# A nanobody on the strands and loops of a maturation protease

The starting design is a nanobody of 113 residues that sits across a loop and a neighbouring patch of strands on its target, the nickel-type superoxide dismutase maturation protease from an Acidobacteriota bacterium. All structures and binding changes here come from computation, and none has been observed in an experiment.

Target sequence, possibly one domain of the protein: MLIGLGLFRRVRVSGHSMSPLLNDGDEVLVNMKAYVKSAPQMGDLVLSRHPLKRDLHIIKKVERMEPDGRLHLHGINHLESTDSRSFGAVGVRSILGKVVSIVATKTS

Starting nanobody: QVQLVESGGGLVQPGRSLRLSCAASGYISKHNIMAWYRQAPGKQRELVASIGSGYRIYYADSVKGRFTISRDNGKNTVYLQMNSLKPEDTAVYYCNVIFGDYWGQGTQVTVSS

In silico complex, binder last:
């Protein structure tokens, strides 16, 4: 199983910043090796460390890239997302992996 | 390497209907999310509807009750049935596959007298 080898990680979505596409309680699959040989691209959904709270991981979309390689990360839910519109661009080293699929949804 | 092609746009009078189709050139996992966005001149692109795993469906408040998204089971095609069209629905409509960030070229919908 590739998940057990650290290639992919199953991550639970918390909060509403990516609603309605990814909702609180959804589980996604993250490719932890996506950016070893490749840079993040505009439109990627990424798992990132929070730039100011190192024990917090966030899922956001890469909205734009700076010429120096830093990334503006946005949630798609403007009303519920604290993201680069608040804390600015983040360094590529904060990016942990690429969100590549949804693997479970919260049942009602 | 997925290409998306939208079709079904056009010029219609208020109150009429259109059905948009989006055909994908390759396999789209049932665990992906397919969506319709629209962008009117001078406005930001907005999410209109999405259909995801387990057929979880979202609609923007502005289209709820008038638009219906559906996906052909086992096929790589998503549809948007747009009923009771209003001038405010005038926009270029884009199909999107979220994991992979694939986009079509768009199809114009114009609702005008």
């Amino acid at each position: 199983m590739l998940i057990g080898l650290g290639l992919f990680r199953r991550v639970r979505v918390s909060g509403h910043s990516m609603s309605p596409l990814l909702n609180d309680g959804d589980e996604v699959l993250v490719n932890m090796k996506a950016y070893v040989k490749s840079a993040p691209q505009m439109g990627d959904l990424v798992l990132s460390r929070h730039p100011l709270k190192r024990d917090l991981h966030i899922i956001k979309k890469v909205e734009r890239m700076e010429p120096d390689g830093r990334l503006h990360l946005h949630g798609i839910n403007h009303l519920e997302s604290t993201d680069s519109r608040s804390f600015g661009a983040v360094g590529v080293r904060s990016i942990l992996g690429k969100v590549v699929s949804i693997v479970a949804t919260k049942t009602s | 390497q997925v290409q998306l092609v939208e079709s079904g746009g056009g010029l219609v009078q208020p109150g009429r209907s259109l059905r948009l189709s989006c055909a994908a050139s390759g396999y789209i996992s049932k665990h992906n999310i397919m969506a319709w966005y629209r962008q009117a001149p001078g406005k930001q692109r907005e999410l209109v509807a999405s259909i995801g795993s387990g057929y979880r469906i979202y609609y923007a408040d502005s289209v709820k009750g008038r638009f219906t998204i559906s996906r052909d089971n086992g096929k790589n095609t998503v549809y948007l049935q747009m009923n009771s069209l209003k001038p405010e629905d005038t926009a270029v409509y884009y199909c999107n596959v979220i994991f992979g960030d694939y986009w079509g070229q768009g199809t114009q919908v114009t609702v005008s007298s």

Numbering runs sequentially along each chain and follows no antibody scheme. The target's loop presents Pro20 and Leu21 to the nanobody's Ile33, Leu47, Tyr58 and Ile98, while Arg56 reaches the polar residues just beyond. The nanobody's His31 and Phe99 meet the target strand that includes Val99 through Ile102. Each candidate is made from the template, meaning the best design so far, and compared with it.

## Where the three CDRs meet the target

The first candidate is His31Met, in CDR1. His31 shares a backbone hydrogen bond with the target's Ile102, and its side chain bonds to that residue's backbone too. The result is a large predicted loss, with no reliable placement on the target. Methionine could in principle keep the backbone bond, so its greasy, flexible side chain may simply be a poor match for this spot.

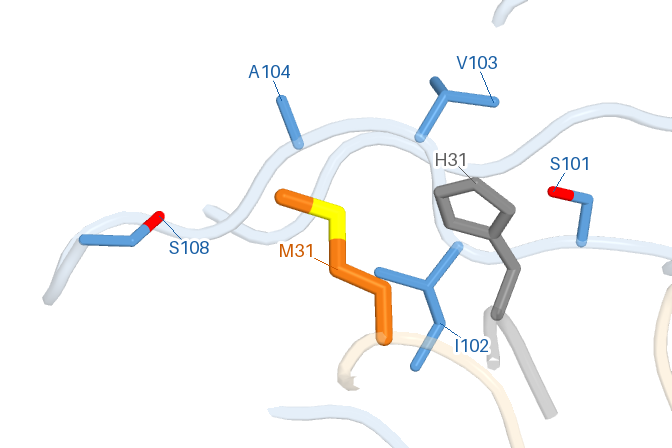
His31Met near the target's Ser101, Ile102 and Val103, with the old side chain in gray, the new one in orange and target residues in blue. In every panel, a dashed line is a polar contact in that particular model; only those that persist from model to model count as bonds in the text.

Arg56Leu and Tyr58His change CDR2 together. Arg56 forms a salt bridge with the target's Asp26, hydrogen-bonds to the backbone of Leu21 and lies against Asn23, while Tyr58 covers Pro20. The pair is a much poorer predicted binder, and its position is uncertain. Leucine can make neither of arginine's polar interactions, though the smaller ring at 58 may share the blame.

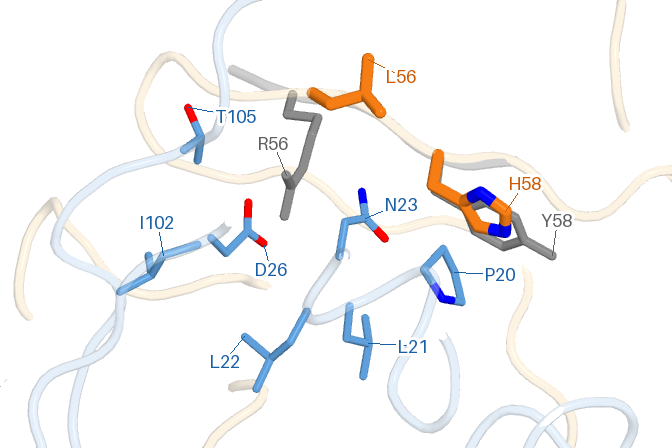
Arg56Leu and Tyr58His, overlaid on the earlier pose, with the target's Pro20, Leu21, Asn23 and Asp26.

In CDR3, Ile98Leu alters a side chain that touches the target's Leu21 and Leu45. Predicted affinity decreases sharply, and the model finds no convincing way to dock the nanobody. The two residues are isomers, which points to shape: leucine branches one carbon farther from the backbone and may fit badly here.

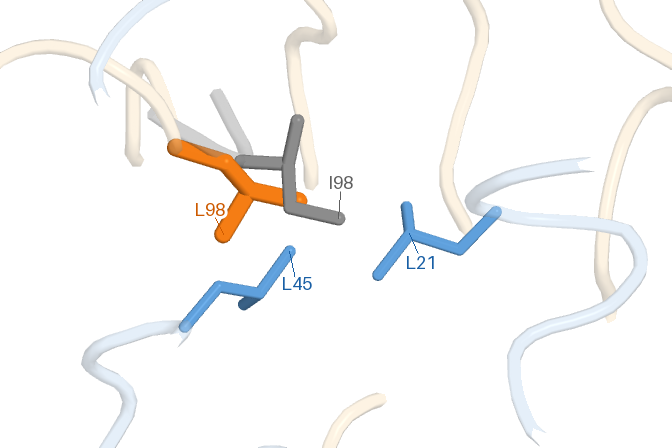
Ile98Leu beside the target's Leu21 and Leu45.

The next candidate combines Ser50Asn, Arg56Met, Phe99Leu and Asp101Arg. In the template, Ser50 grazes the target's Leu21, Arg56 pairs with Asp26, Phe99 lies along Val99 through Ile102, and Asp101 rests against Gly43. It comes out far behind in the prediction, without a dependable pose. Removing a salt bridge, removing an aromatic ring and reversing a charge could each contribute.

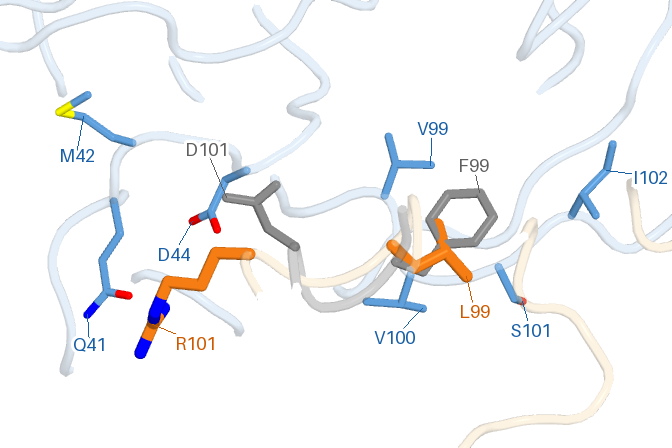
Phe99Leu and Asp101Arg, overlaid on the earlier pose, near the target's Met42, Asp44 and Val99 through Ile102.

Ile98Val returns to the isoleucine that contacts the target's Leu21 and Leu45. This is a better predicted binder, and it becomes the template. Val98 keeps the contact with Leu21 and gives up Leu45. Valine branches close to the backbone, as isoleucine does, so the site seems to suit that shape with a little less bulk.

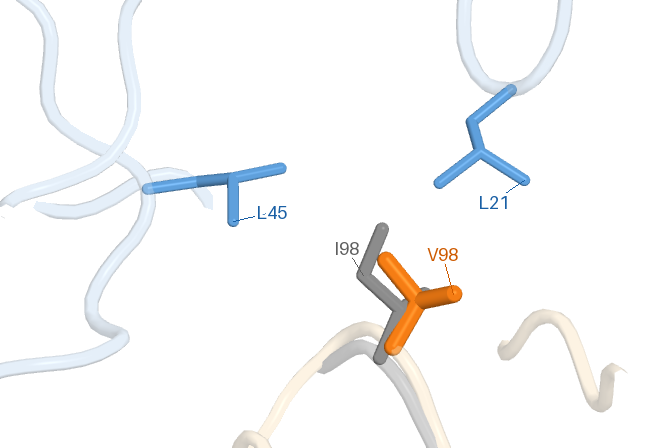
Ile98Val with the target's Leu21 and Leu45.

## The CDR2 turn and the strand around Ile102

Tyr55Ile replaces a CDR2 residue that has no steady contact with the target. Predicted affinity is essentially unchanged, and the template keeps its tyrosine. Ile55 makes no lasting contact either, which probably explains the indifference.

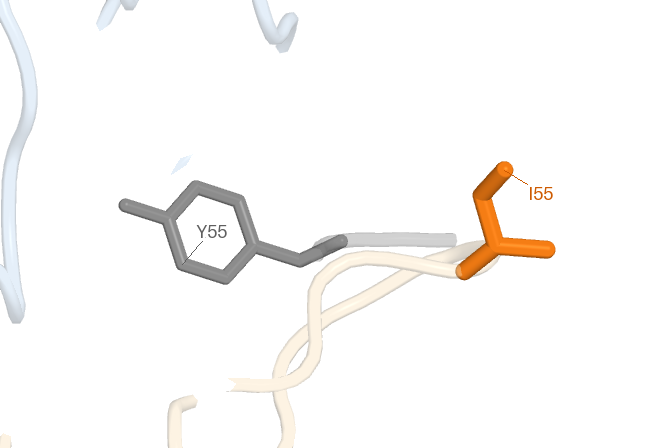
Tyr55Ile, with the old binder overlaid on the new pose and no target residue close enough to draw.

Ser53Pro and Tyr55Gly change two CDR2 residues, neither of which consistently touches the target. The candidate is predicted to bind more tightly, and both mutations enter the template. Pro53 now meets the target's Ile102, while Gly55 stays clear. The new hydrophobic contact may help, and proline and glycine both suit turns, but their contributions cannot be separated.

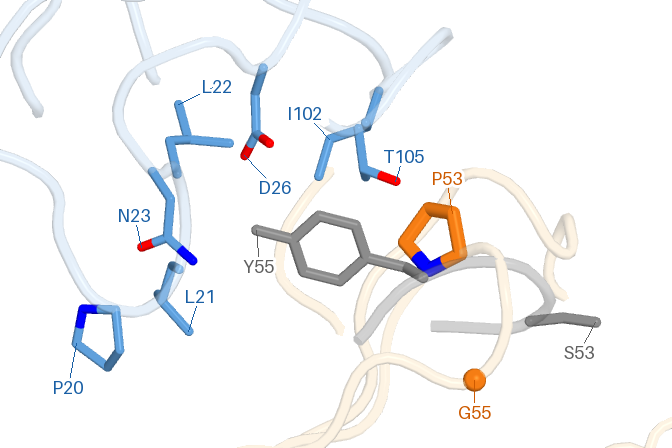
Ser53Pro and Tyr55Gly with the target's Pro20 through Asn23, Asp26, Ile102 and Thr105.

His31Asn revisits the histidine that bonds to the target's Ile102 through both backbone and side chain. It comes out about level in the prediction, so the template stays as it is. Asn31 retains only the backbone bond. The side-chain bond therefore looks dispensable, and methionine's trouble more likely lies in its shape or lack of polarity.

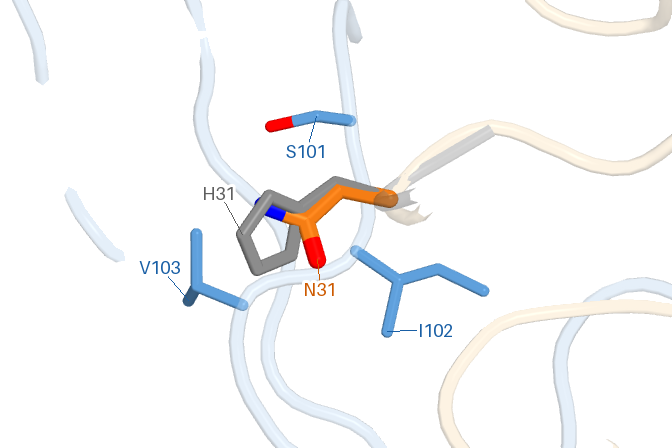
His31Asn beside the target's Ser101, Ile102 and Val103.

His31Asn appears again alongside Met34Val, Pro53Arg and Tyr58Trp. Beforehand, His31 and Pro53 both contact the target's Ile102, Tyr58 covers Pro20, and Met34 has no steady partner on the target. Predicted affinity increases, and the template takes all four mutations.

Arg53 stretches along the target from Ile102 to Thr105 and hydrogen-bonds to the backbone of Val103. Trp58 still covers Pro20, Asn31 keeps its backbone bond, and Val34 stays out of the interface. Arginine's reach is a plausible source of the gain, as is the broader ring over the proline, but neither is tested alone.

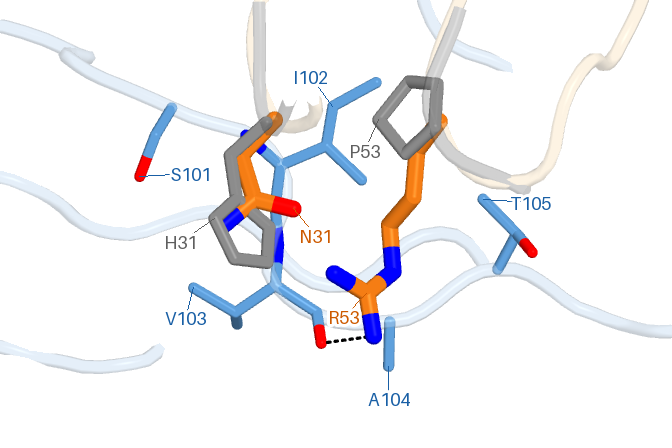
Pro53Arg and His31Asn along the target's Ser101 through Thr105.

## Around Leu21 and Asp26

Arg56Asn and Asp101Asn each remove a charge. Arg56 is the partner of the target's Asp26, Asn23 and Leu21 backbone, and Asp101 sits against Gly43. The prediction puts this candidate far behind. Asn56 only brushes Asn23, and although Asn101 keeps Gly43 and adds a hydrogen bond to the backbone of Met42, Arg53 loses the target's Ala104 and Val98 loses Leu21. A short, neutral residue at 56 probably cannot anchor the loop, though either mutation could be behind the wider loosening.

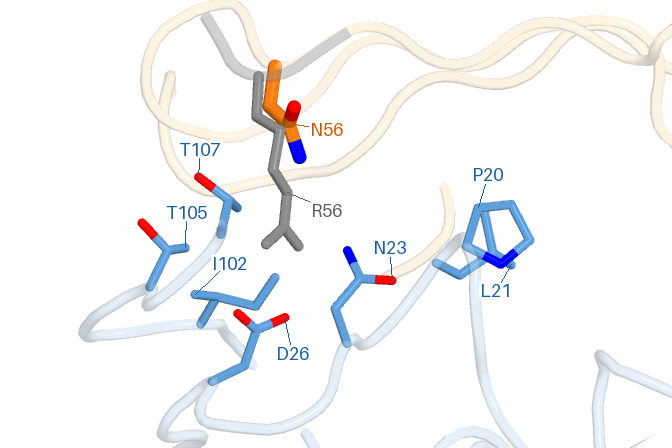
Arg56Asn near the target's Leu21, Asn23 and Asp26.

Ile33Glu is paired with Arg56Leu. In the current template, CDR1's Ile33 touches the target's Leu21 and Ile102, and Arg56 holds its salt bridge to Asp26. The candidate is predicted to bind far more weakly and has no well-defined pose. It puts a charge at a hydrophobic contact and a hydrophobic group at a charged one, and either could be costly.

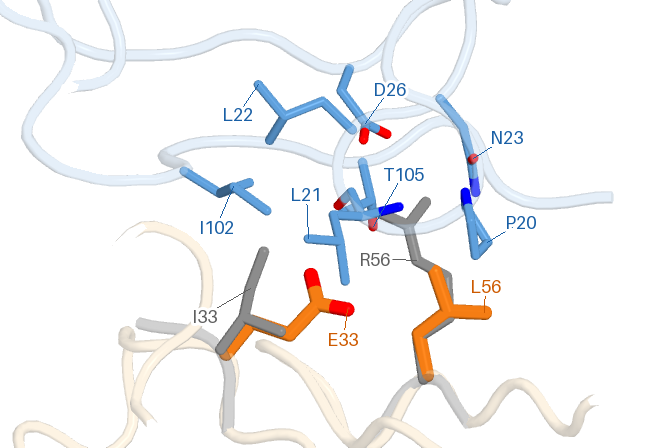
Arg56Leu and Ile33Glu, overlaid on the earlier pose, with the target's Leu21, Asn23, Asp26 and Ile102.

Ile33Leu and Trp58Phe keep the chemical class of both residues, the first lying against the target's Leu21 and Ile102, the second against Pro20. The outcome is a large predicted loss, and the model cannot place the nanobody with confidence. Different branching at 33 or a smaller ring at 58 may spoil the fit, suggesting that hydrophobicity alone is not enough.

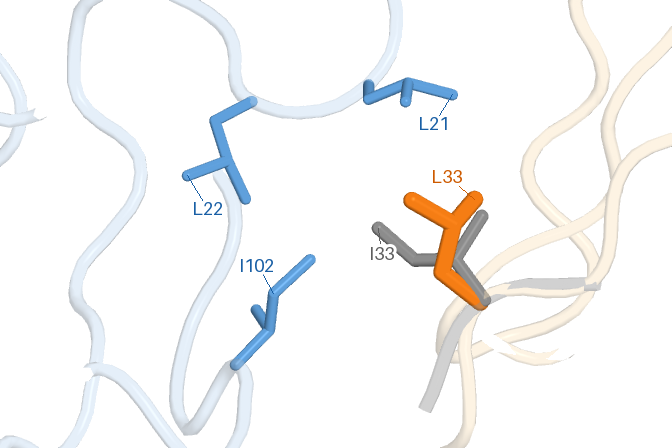
Ile33Leu, overlaid on the earlier pose, beside the target's Leu21, Leu22 and Ile102.

## The Phe99 patch and the loop beside it

Ser50Glu comes with Phe99Tyr. Ser50 is at the fringe of the target's Leu21, and Phe99 now contacts Leu45 as well as Val99 through Ile102. Predicted affinity falls steeply, with no trustworthy pose. Both mutations bring polar groups toward largely hydrophobic surface, where they may shed water without finding a partner.

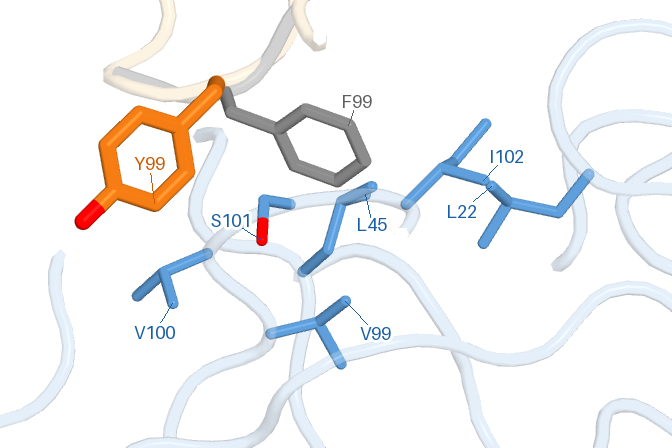
Phe99Tyr, overlaid on the earlier pose, with the target's Leu45 and Val99 through Ile102.

Another candidate carries Ser50Met, Trp58Phe, Phe99Leu and Asp101Tyr. The outgoing residues meet the target at Leu21, Pro20, the Leu45 and Val99 patch, and Gly43, respectively. It is a far poorer predicted binder whose placement is unresolved. Two aromatic contacts shrink while two small residues grow, so lost packing and crowding are both possible causes.

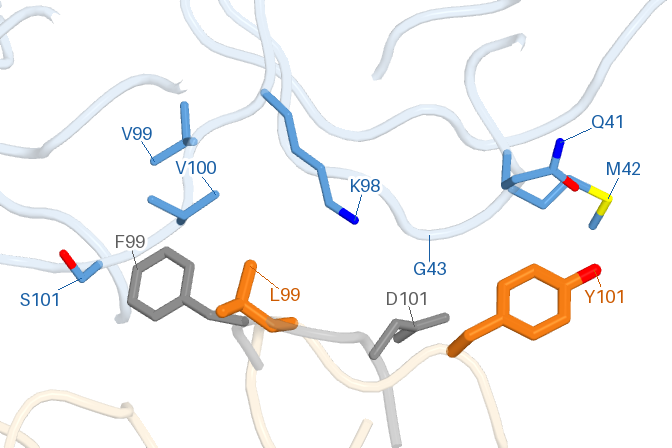
Phe99Leu and Asp101Tyr, overlaid on the earlier pose, near the target's Met42, Gly43 and Val99 through Ser101.

Arg56Leu is then made alone, replacing the arginine that engages the target's Asp26, Asn23 and Leu21. It is predicted to bind much more weakly, and no reliable pose emerges. This mutation is thus sufficient for a large predicted loss. Together with the methionine and asparagine variants, it suggests that the site needs both length and positive charge.

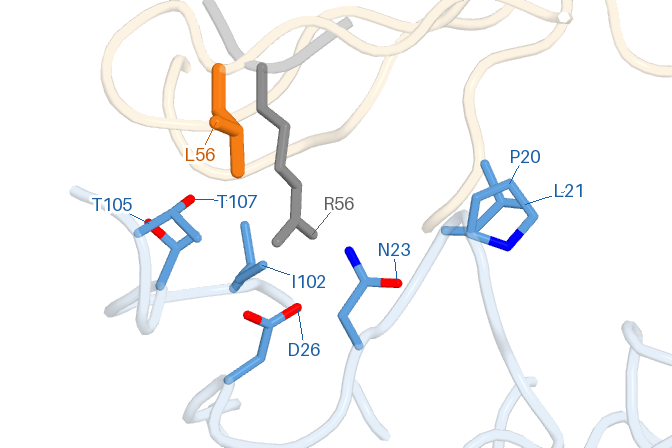
Arg56Leu near the target's Leu21, Asn23 and Asp26.

Ile33Met and Asp101Glu lengthen two side chains, one touching the target's Leu21 and Ile102, the other Gly43. The pair comes out far behind in the prediction, its docking left in doubt. Charge and hydrophobic character are preserved, so extra length or flexibility at either site may be responsible.

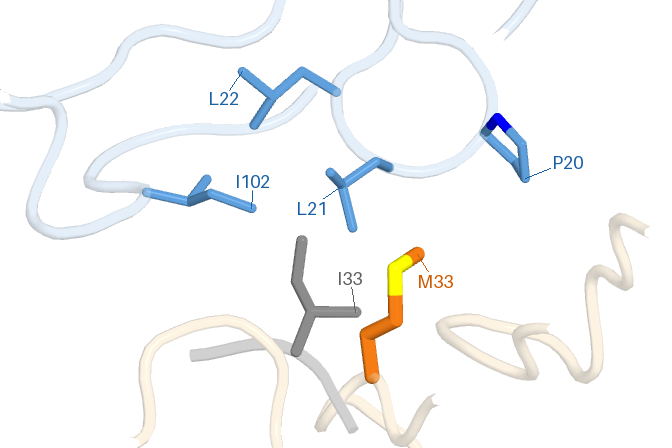
Ile33Met beside the target's Pro20, Leu21, Leu22 and Ile102.

Trp58Gly and Phe99Trp remove the ring over the target's Pro20 and enlarge the one against Leu45 and Val99 through Ile102. A large predicted loss follows, and the nanobody has no settled position. Glycine would leave the proline uncovered, and tryptophan may be too big for the strand patch.

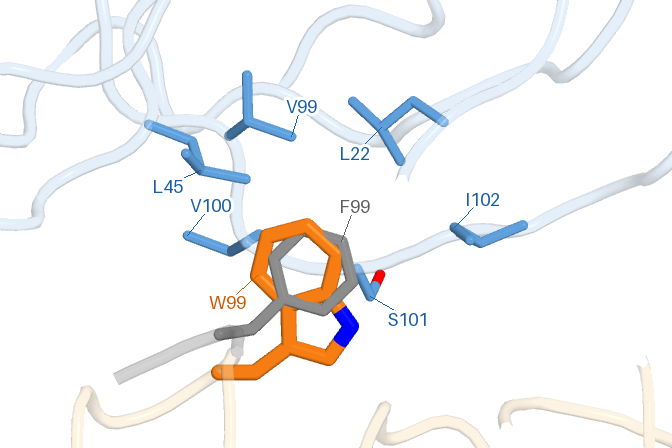
Phe99Trp with the target's Leu22, Leu45 and Val99 through Ile102.

Ser50Asp changes only the CDR2 serine that skims the target's Leu21. Predicted affinity decreases greatly. Asp50 presses more fully against Leu21, while Arg53 loses the target's Thr105 and Arg56 loses Asn23. A carboxylate against a leucine is a poor match and may displace the rest of CDR2, so closer contact need not help.

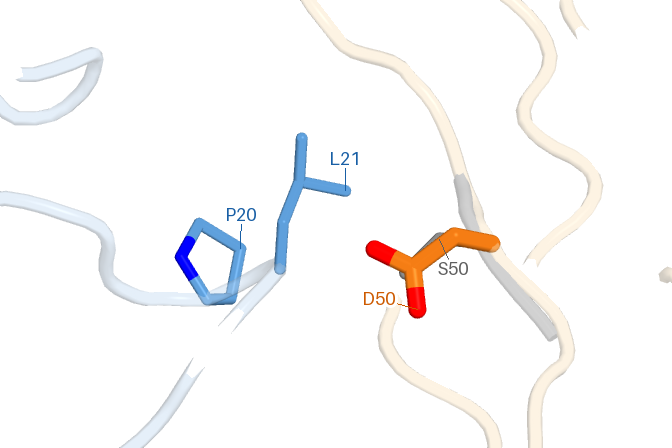
Ser50Asp beside the target's Pro20 and Leu21.

## What this target wants from a binder

The best design carries His31Asn, Met34Val, Ser53Arg (by way of proline), Tyr55Gly, Tyr58Trp and Ile98Val. It is a far better predicted binder than the start, and its interface is modelled with confidence.

Best design: QVQLVESGGGLVQPGRSLRLSCAASGYISKNNIVAWYRQAPGKQRELVASIGRGGRIWYADSVKGRFTISRDNGKNTVYLQMNSLKPEDTAVYYCNVVFGDYWGQGTQVTVSS

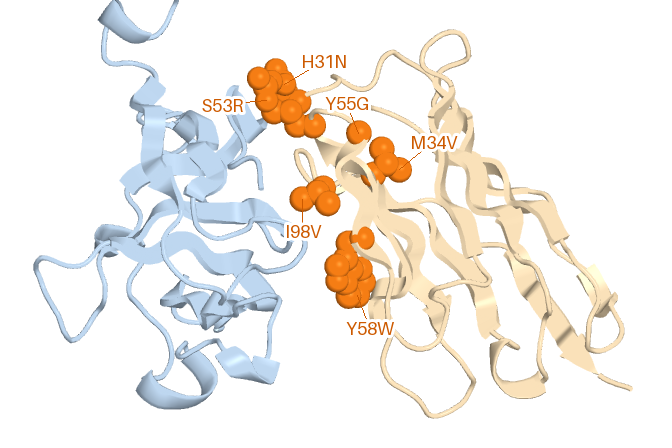
The final complex, with the target in pale blue, the nanobody in pale orange and side chains that differ from the start as orange spheres.

The predictions favor a closely fitted hydrophobic surface around the target's Pro20 and Leu21, built from the nanobody's Ile33, Leu47, Trp58 and Val98. Position 98 does best with a small side chain branched near the backbone. Beside this cluster, Arg56 supplies the length and charge to reach the target's Asp26 and the backbone of Leu21.

Along the target's strand, the predictions favor a compact polar residue at nanobody position 31, either histidine or asparagine, keeping the backbone bond to Ile102. Phe99 covers the hydrophobic patch, and Arg53 extends the interface toward the target's Thr105. The support for Ile33, Arg53, Trp58, Phe99 and Asp101 comes from combined mutations, so their individual importance is less certain.

Position 55 makes no steady contact and appears to allow some variety. The predictions argue against methionine at 31, leucine at 98, a neutral replacement for Arg56, and a bulkier or acidic residue in place of Ser50, where the target's Leu21 seems best served by a small, uncharged neighbour.